# Editing a nanobody against a RelE/ParE family toxin

The target was a type II toxin-antitoxin system RelE/ParE family toxin from Alphaproteobacteria.

Target sequence: MPEPELAFQVAFFATPNGNKPAWEFLKLLDKEDRSRVGFDLKRVQIGFPVGMPLCRPFGDGLYELRCSLPSKREARLLFFVFEDTLIIVSGFIKKTQKTPEQELQKARERKKEFLSNTSKE

Starting nanobody, numbered sequentially: DVQLVESGGGVVQPGGSLRLSCVASGYTFSDLSLGWYRQAPGKEREKVAHITTDSRAYYADSAKGRFTISRDESKNTVYLQMNSLRPEDTAAYYCRALNLGTTKFYWGQGTLVTVSS

The two are predicted to dock like this:
């Protein structure tokens, strides 16, 4: 059996309607920018927990992956960890120094929705 | 929707072995992260092991060295081989699937394992 190369899987959160907000964000990036996000995400898959500057914790189980893109923009992916899976719940281009509260609220709601399914039968 | 059916539970003496099976249907098996959980009477459900879509296995401390999780793509089945069983392993064992494409969970109805002299 080959040794695992990645410690964590990645899944992109899907809404009840089947939409994947963070995946759709990535599709809007050009190839070079998207490739950089993929590279940075793989670093987290190998080494989580990872601190600043790559990952910022928010203290409630949410984390922010921080990517400096070839296009000179700053991308952010919000995620949480379930078992050995990074659940990516949102993505956006940073416009200010602080993470938009709207994006944090969406991420918290998506995390809550995901976890509510772990207790159902 | 994914449907999970467990089998292989039973009564066994301490030190014995059992192999649990869980057959998954209703979705693409290769998209599923699969696991085994257990719940003893009066206790919370706890993870025993899980296996990733690319067959990497992870174990709770109580299971390491005694239990082996594996998956067989040709049979859409995840297994839990339980060796060196102890009375503390007595529980209902549940198969769990996480579909990575939809981020949804599915649970089986459980199979009972009793370890007693």
């Amino acid at each position: 059996m080959p040794e695992p190369e990645l410690a964590f899987q990645v899944a992109f959160f899907a809404t009840p309607n089947g939409n994947k907000p963070a995946w759709e964000f990535l599709k809007l990036l050009d190839k070079e920018d998207r490739s950089r996000v993929g590279f940075d995400l793989k670093r987290v898959q190998i080494g989580f927990p990872v601190g600043m500057p790559l990952c910022r914790p928010f203290g409630d189980g949410l984390y922010e992956l921080r990517c400096s893109l070839p296009s000179k923009r700053e991308a952010r992916l919000l995620f949480f960890v379930f078992e050995d899976t990074l659940i990516i719940v949102s993505g956006f281009i940073k416009k200010t120094q602080k993470t938009p509260e709207q994006e944090l609220q969406k991420a918290r709601e998506r995390k809550k929705e995901f976890l509510s399914n772990t207790s159902k039968e | 929707d994914v449907q999970l059916v467990e089998s292989g539970g039973g009564v066994v003496q301490p030190g014995g072995s059992l192999r649990l099976s869980c057959v998954a249907s209703g979705y693409t098996f290769s998209d599923l992260s699969l696991g085994w959980y257990r719940q003893a009477p009066g206790k919370e459900r706890e993870k025993v092991a899980h296996i990733t879509t690319d067959s990497r296995a992870y174990y709770a401390d109580s299971a390491k060295g005694r239990f082996t999780i594996s998956r067989d793509e040709s049979k859409n089945t995840v297994y839990l081989q339980m060796n060196s069983l102890r009375p503390e392993d007595t529980a209902a064992y549940y198969c769990r699937a996480l579909n990575l494409g939809t981020t949804k969970f599915y649970w089986g109805q459980g199979t009972l394992v009793t370890v007693s002299s």

All structures and binding changes were computational predictions, unconfirmed by measurement.

## Trial 1: Thr103 to Ile

Changing Thr103 to Ile in the binder's CDR3 greatly reduced predicted binding relative to the reference, the best design so far (here, the start). Threonine had rested against target Phe13 and Phe114 and hydrogen-bonded to the backbone of target Ala14. The variant had no reliable placement, perhaps because isoleucine is larger and lacks the hydroxyl.

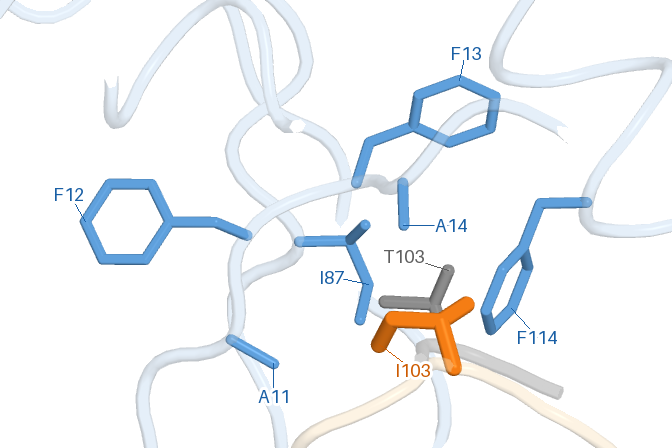
Thr103 to Ile near target Phe13, Ala14 and Phe114, with old side chains gray, new ones orange and target residues blue. The close-ups each come from a single predicted structure, whose polar contacts are dashed; only those that persist from model to model count as bonds in the text.

## Trial 2: Leu98 to Gln

With CDR3's Leu98 changed to Gln, the binder was predicted to bind far more weakly. Leucine had lain against target Phe82 and Phe114, and no dependable complex emerged without it. A polar amide probably suited this aromatic patch poorly.

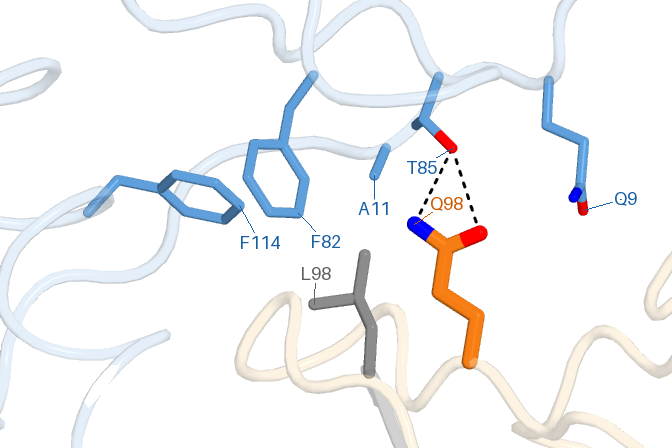
Leu98 to Gln beside target Phe82 and Phe114.

## Trial 3: Leu100 to Thr and Phe105 to Thr

Two CDR3 edits, Leu100 to Thr and Phe105 to Thr, sharply reduced predicted binding. Leu100 had covered target Gln9 and Ala11, which threonine only grazed. Phe105 had spanned target Phe82 and the helix residues Phe114, Asn117 and Thr118. Thr105 gained backbone hydrogen bonds to that helix but missed Phe82. The new bonds apparently could not replace the nonpolar surface lost across both positions.

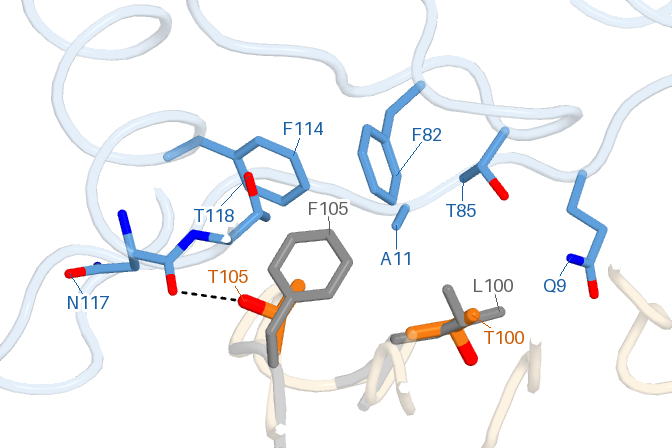
Leu100 to Thr and Phe105 to Thr near target Gln9, Ala11, Phe82 and Phe114.

## Trial 4: Arg96 to Glu and Leu100 to Gly

Predicted binding fell steeply after Arg96 to Glu and Leu100 to Gly, both in CDR3. The variant could not be positioned reliably. Arg96 had formed a salt bridge with target Glu83, which glutamate would repel, while glycine left no side chain to meet target Gln9 and Ala11. Either edit could have been responsible.

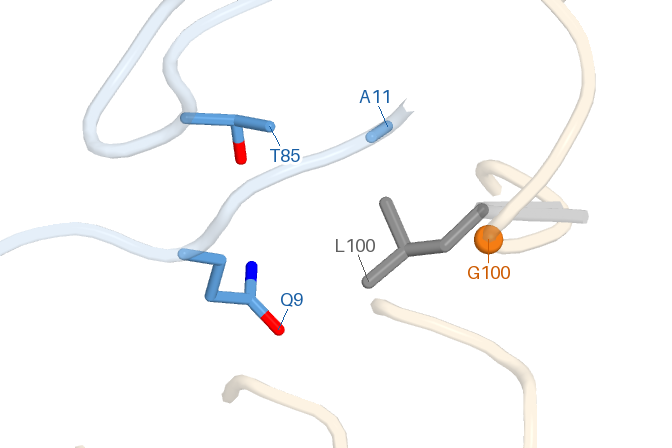
Leu100 to Gly, overlaid on the reference pose near target Gln9 and Ala11.

## Trial 5: Arg56 to Trp and Tyr58 to Trp

The CDR2 pair Arg56 to Trp and Tyr58 to Trp was predicted to bind much more weakly. Arg56 had hydrogen-bonded to the backbone of target Leu6 and Ala7. Tyr58 had also bonded to the Ala7 backbone and leaned on target Asp84. No credible complex emerged, possibly because two bulky rings crowded these loops.

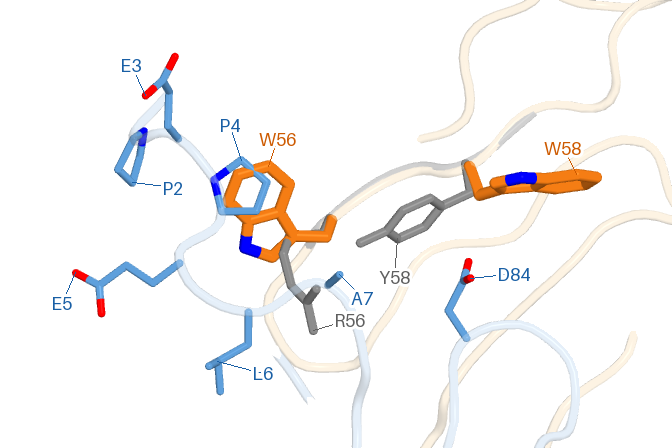
Arg56 to Trp and Tyr58 to Trp, overlaid on the reference pose near target Leu6, Ala7 and Asp84.

## Trial 6: Arg56 to Lys

Arg56 to Lys, in CDR2, left predicted binding essentially unchanged. Lysine exchanged arginine's backbone bonds for a salt bridge with target Glu5, while binder Ser33 and Tyr58 lost their hydrogen bonds. Gains and losses may have balanced, and the starting design remained the reference.

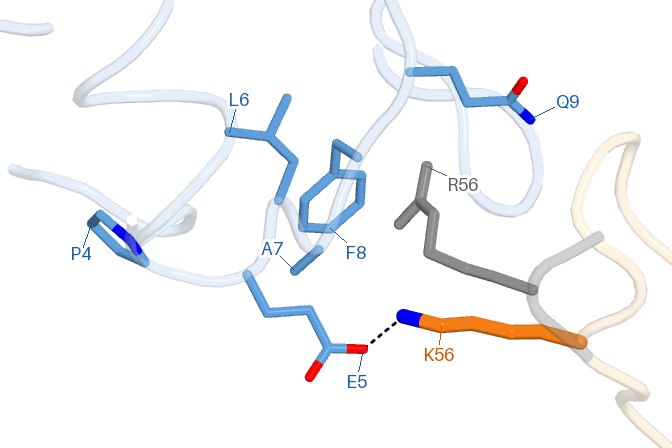
Arg56 to Lys beside target Glu5, Leu6 and Ala7.

## Trial 7: Thr53 to Ser

Predicted binding stayed about level with Thr53 to Ser in CDR2. Serine retained a hydroxyl and a hydrogen bond to target Gln9, but lost the bond made through the binder's backbone. Threonine's methyl group seemed dispensable, although the edit was not kept.

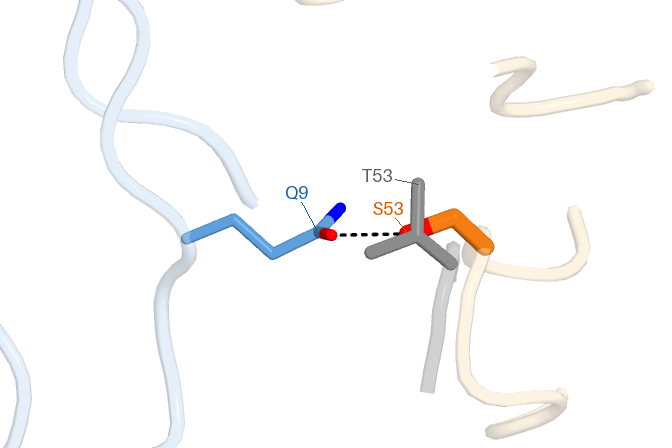
Thr53 to Ser beside target Gln9.

## Trial 8: Ser33 to Arg and Ser55 to Asn

Ser33 to Arg in CDR1 and Ser55 to Asn in CDR2 made little difference to predicted binding and were not retained. Position 33 traded a hydrogen bond with target Gln9 for salt bridges with target Glu83 and Asp84. Position 55 had no consistent contact in either form. Extra charge pairs brought no evident advantage, perhaps because charged groups must shed water to meet.

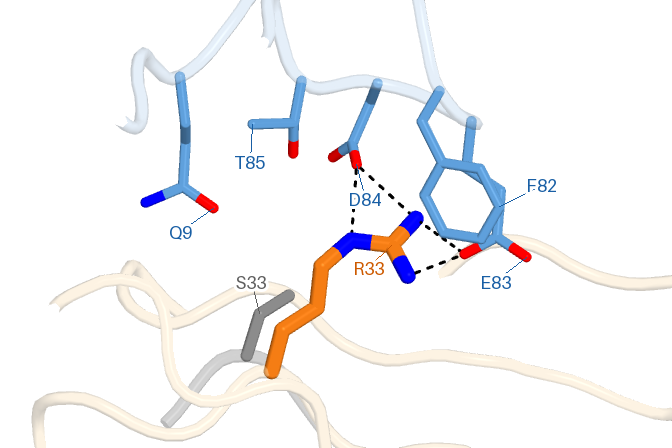
Ser33 to Arg near target Gln9, Glu83 and Asp84.

## Trial 9: Thr52 to Leu

Thr52 to Leu, in CDR2, improved predicted binding and became the reference. Threonine had touched only target Gln9, whereas leucine also reached target Asp84. The longer nonpolar side chain probably filled the space between them better, even though binder Ser33 and Tyr58 lost hydrogen bonds.

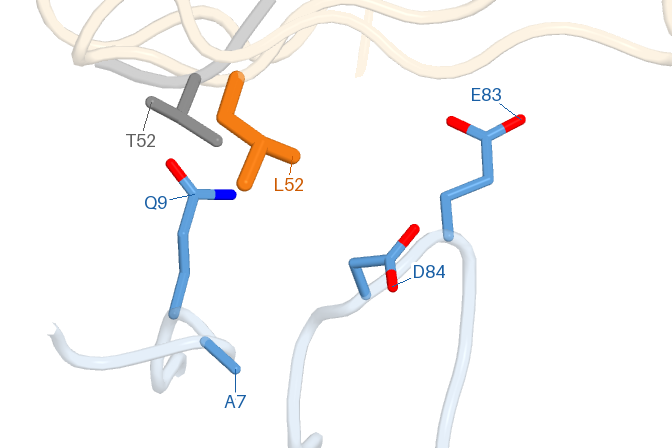
Thr52 to Leu near target Gln9 and Asp84.

## Trial 10: Arg96 to Tyr and Phe105 to Glu

Combining Arg96 to Tyr with Phe105 to Glu in CDR3 greatly reduced predicted binding. The variant's placement was uncertain. Tyrosine could not reproduce the salt bridge with target Glu83, and glutamate would bring charge against target Phe82 and Phe114. Both were plausible costs.

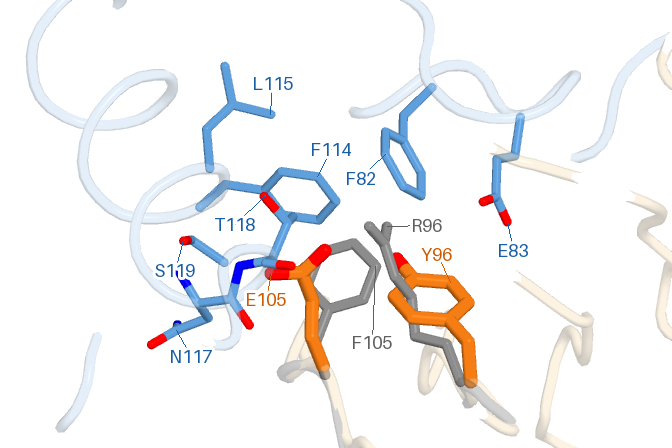
Arg96 to Tyr and Phe105 to Glu, overlaid on the reference pose near target Phe82, Glu83 and Phe114.

## Trial 11: Leu100 to Pro and Gly101 to Glu

The binder carrying Leu100 to Pro and Gly101 to Glu in CDR3 was predicted to bind far more weakly. Glu101 kept glycine's backbone hydrogen bond to target Lys20 and added a salt bridge. Proline, however, lost target Gln9 and merely brushed Ala11 and Phe12, while binder Leu98 lost target Phe82. Proline's rigid ring may have distorted the loop.

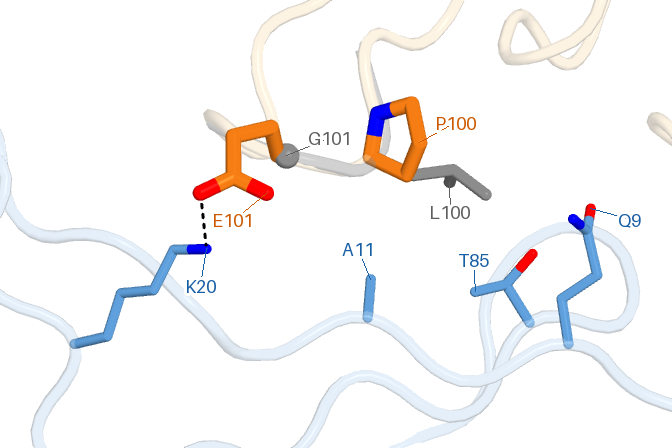
Leu100 to Pro and Gly101 to Glu near target Gln9, Ala11 and Lys20.

## Trial 12: His50 to Pro and Leu100 to Ser

His50 to Pro in CDR2 with Leu100 to Ser in CDR3 reduced predicted binding severely. No trustworthy complex resulted. His50 had hydrogen-bonded to target Asp84 and the backbone of target Glu83, which proline could not do. Serine also offered little to cover target Gln9 and Ala11, so the cause remained ambiguous.

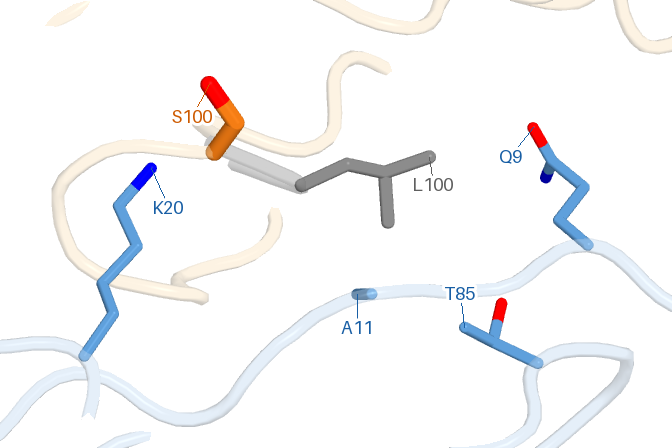
Leu100 to Ser near target Gln9 and Ala11.

## Trial 13: Asp54 to Asn and Gly101 to Asp

With Asp54 to Asn in CDR2 and Gly101 to Asp in CDR3, the binder was predicted to bind more tightly and became the reference. Asp54 had only skimmed target Gln9, whereas asparagine hydrogen-bonded to the backbone of target Leu6. Asp101 kept the backbone bond to target Lys20 and added a salt bridge. Binder Ser33 and Tyr58 regained hydrogen bonds as Arg56 lost its own.

Neither edit could take sole credit, but the result suggested that proline, more than the acid at 101, had been the difficulty in trial 11.

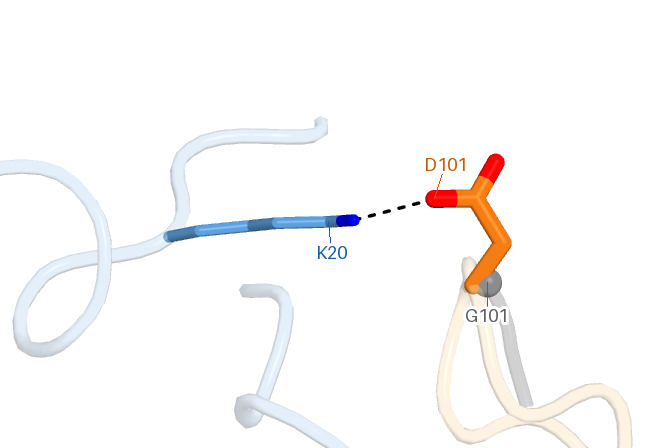
Gly101 to Asp beside target Lys20.

## Trial 14: Ser33 to His and Leu98 to His

Ser33 to His in CDR1 and Leu98 to His in CDR3 left predicted binding much reduced. His33 lost serine's bond to target Gln9 and scarcely reached target Glu83 and Thr85. His98 still met target Phe114, so the contacts explained little. As in trial 2, polarity at 98 may have been costly.

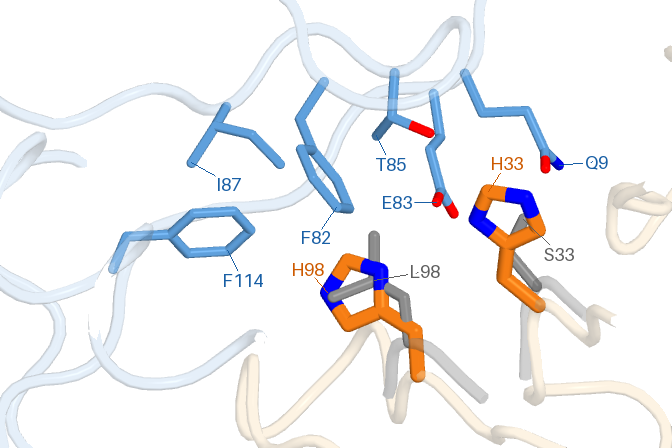
Ser33 to His and Leu98 to His near target Gln9, Glu83 and Phe114.

## Trial 15: His50 to Arg and Asp101 to Pro

Predicted binding was reduced by His50 to Arg in CDR2 together with Asp101 to Pro in CDR3. Arginine formed a salt bridge with target Asp84 but lost histidine's bond to the target Glu83 backbone. Proline kept the backbone bond to target Lys20 without the salt bridge. Either loss could have mattered.

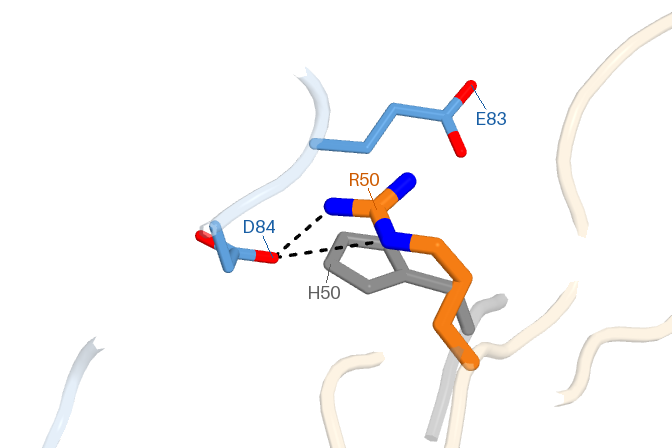
His50 to Arg beside target Glu83 and Asp84.

## Trial 16: Ser33 to Ala and Thr53 to Ile

Ser33 to Ala in CDR1 and Thr53 to Ile in CDR2 improved predicted binding, giving a new reference. Both edits removed side-chain hydrogen bonds to target Gln9, although Ile53 kept its backbone bond and binder Leu52 gained contact with target Phe8. The hydroxyls had perhaps contributed little, since water can satisfy such groups too.

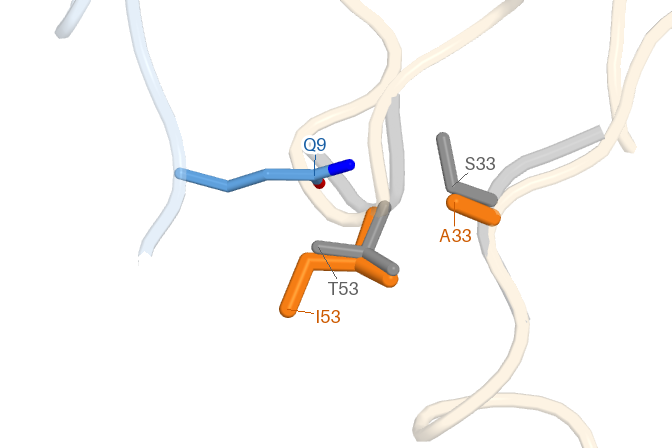
Ser33 to Ala and Thr53 to Ile beside target Gln9.

## Trial 17: His50 to Leu and Lys104 to Phe

His50 to Leu in CDR2, paired with Lys104 to Phe in CDR3, was predicted to bind much more weakly. Leucine touched target Glu83 and Asp84 but could not hydrogen-bond to them. Phe104 reached target Asn117 and Thr118, where lysine had made no lasting contact. Covering acidic groups without polar partners may have outweighed that gain.

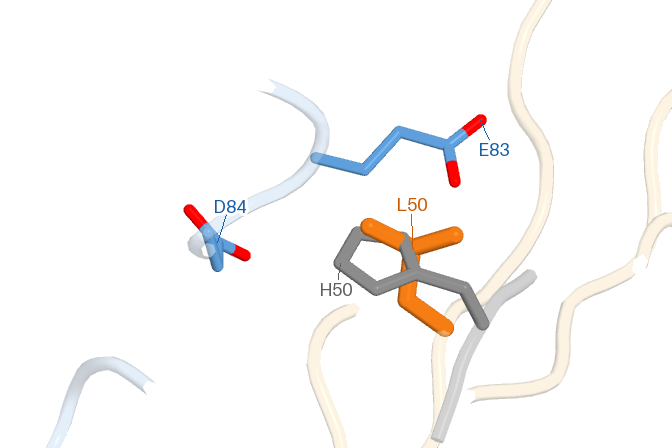
His50 to Leu beside target Glu83 and Asp84.

## The final design

The best design came from trial 16 and carried Ser33 to Ala, Thr52 to Leu, Thr53 to Ile, Asp54 to Asn and Gly101 to Asp. It was predicted to bind far more tightly than the start, with a confidently modelled interface.

Final sequence: DVQLVESGGGVVQPGGSLRLSCVASGYTFSDLALGWYRQAPGKEREKVAHILINSRAYYADSAKGRFTISRDESKNTVYLQMNSLRPEDTAAYYCRALNLDTTKFYWGQGTLVTVSS

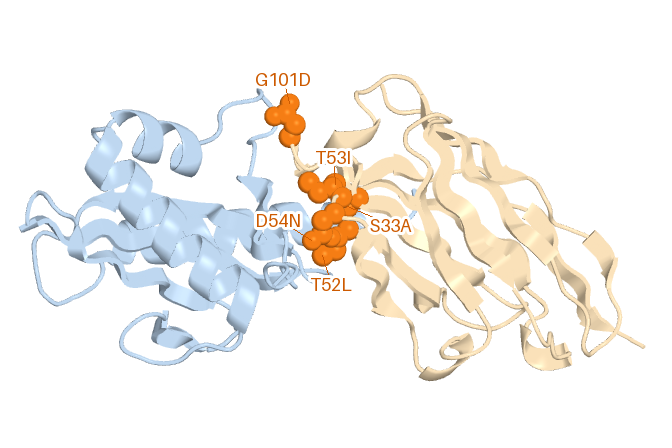
The final complex, with the target pale blue, the binder pale orange and the changed side chains as orange spheres.

## What this target wants from a binder

The predictions favored hydrophobic binder residues, Leu98 and Phe105, against the target's Phe82 and Phe114 patch. They also favored Leu100 over target Gln9 and Ala11, and the small, hydroxyl-bearing Thr103 beside target Ala14. Polar replacements at 98, 100 or 105, and isoleucine at 103, looked best avoided.

At the target's acidic Glu83–Asp84 loop, the predictions favored polar partners: binder Tyr37, His50 and the positively charged Arg96. Every variant replacing His50 or Arg96 fared worse, though each carried a second edit, as did those at 100 and 105.

Around target Phe8 and Gln9, the favored binder side chains were nonpolar: Leu52, and Ala33 together with Ile53. Neutral Asn54 near the target Leu6 backbone and acidic Asp101 facing target Lys20 were favored as a pair. Paired tryptophans at 56 and 58 were disfavored, as were the variants that introduced proline.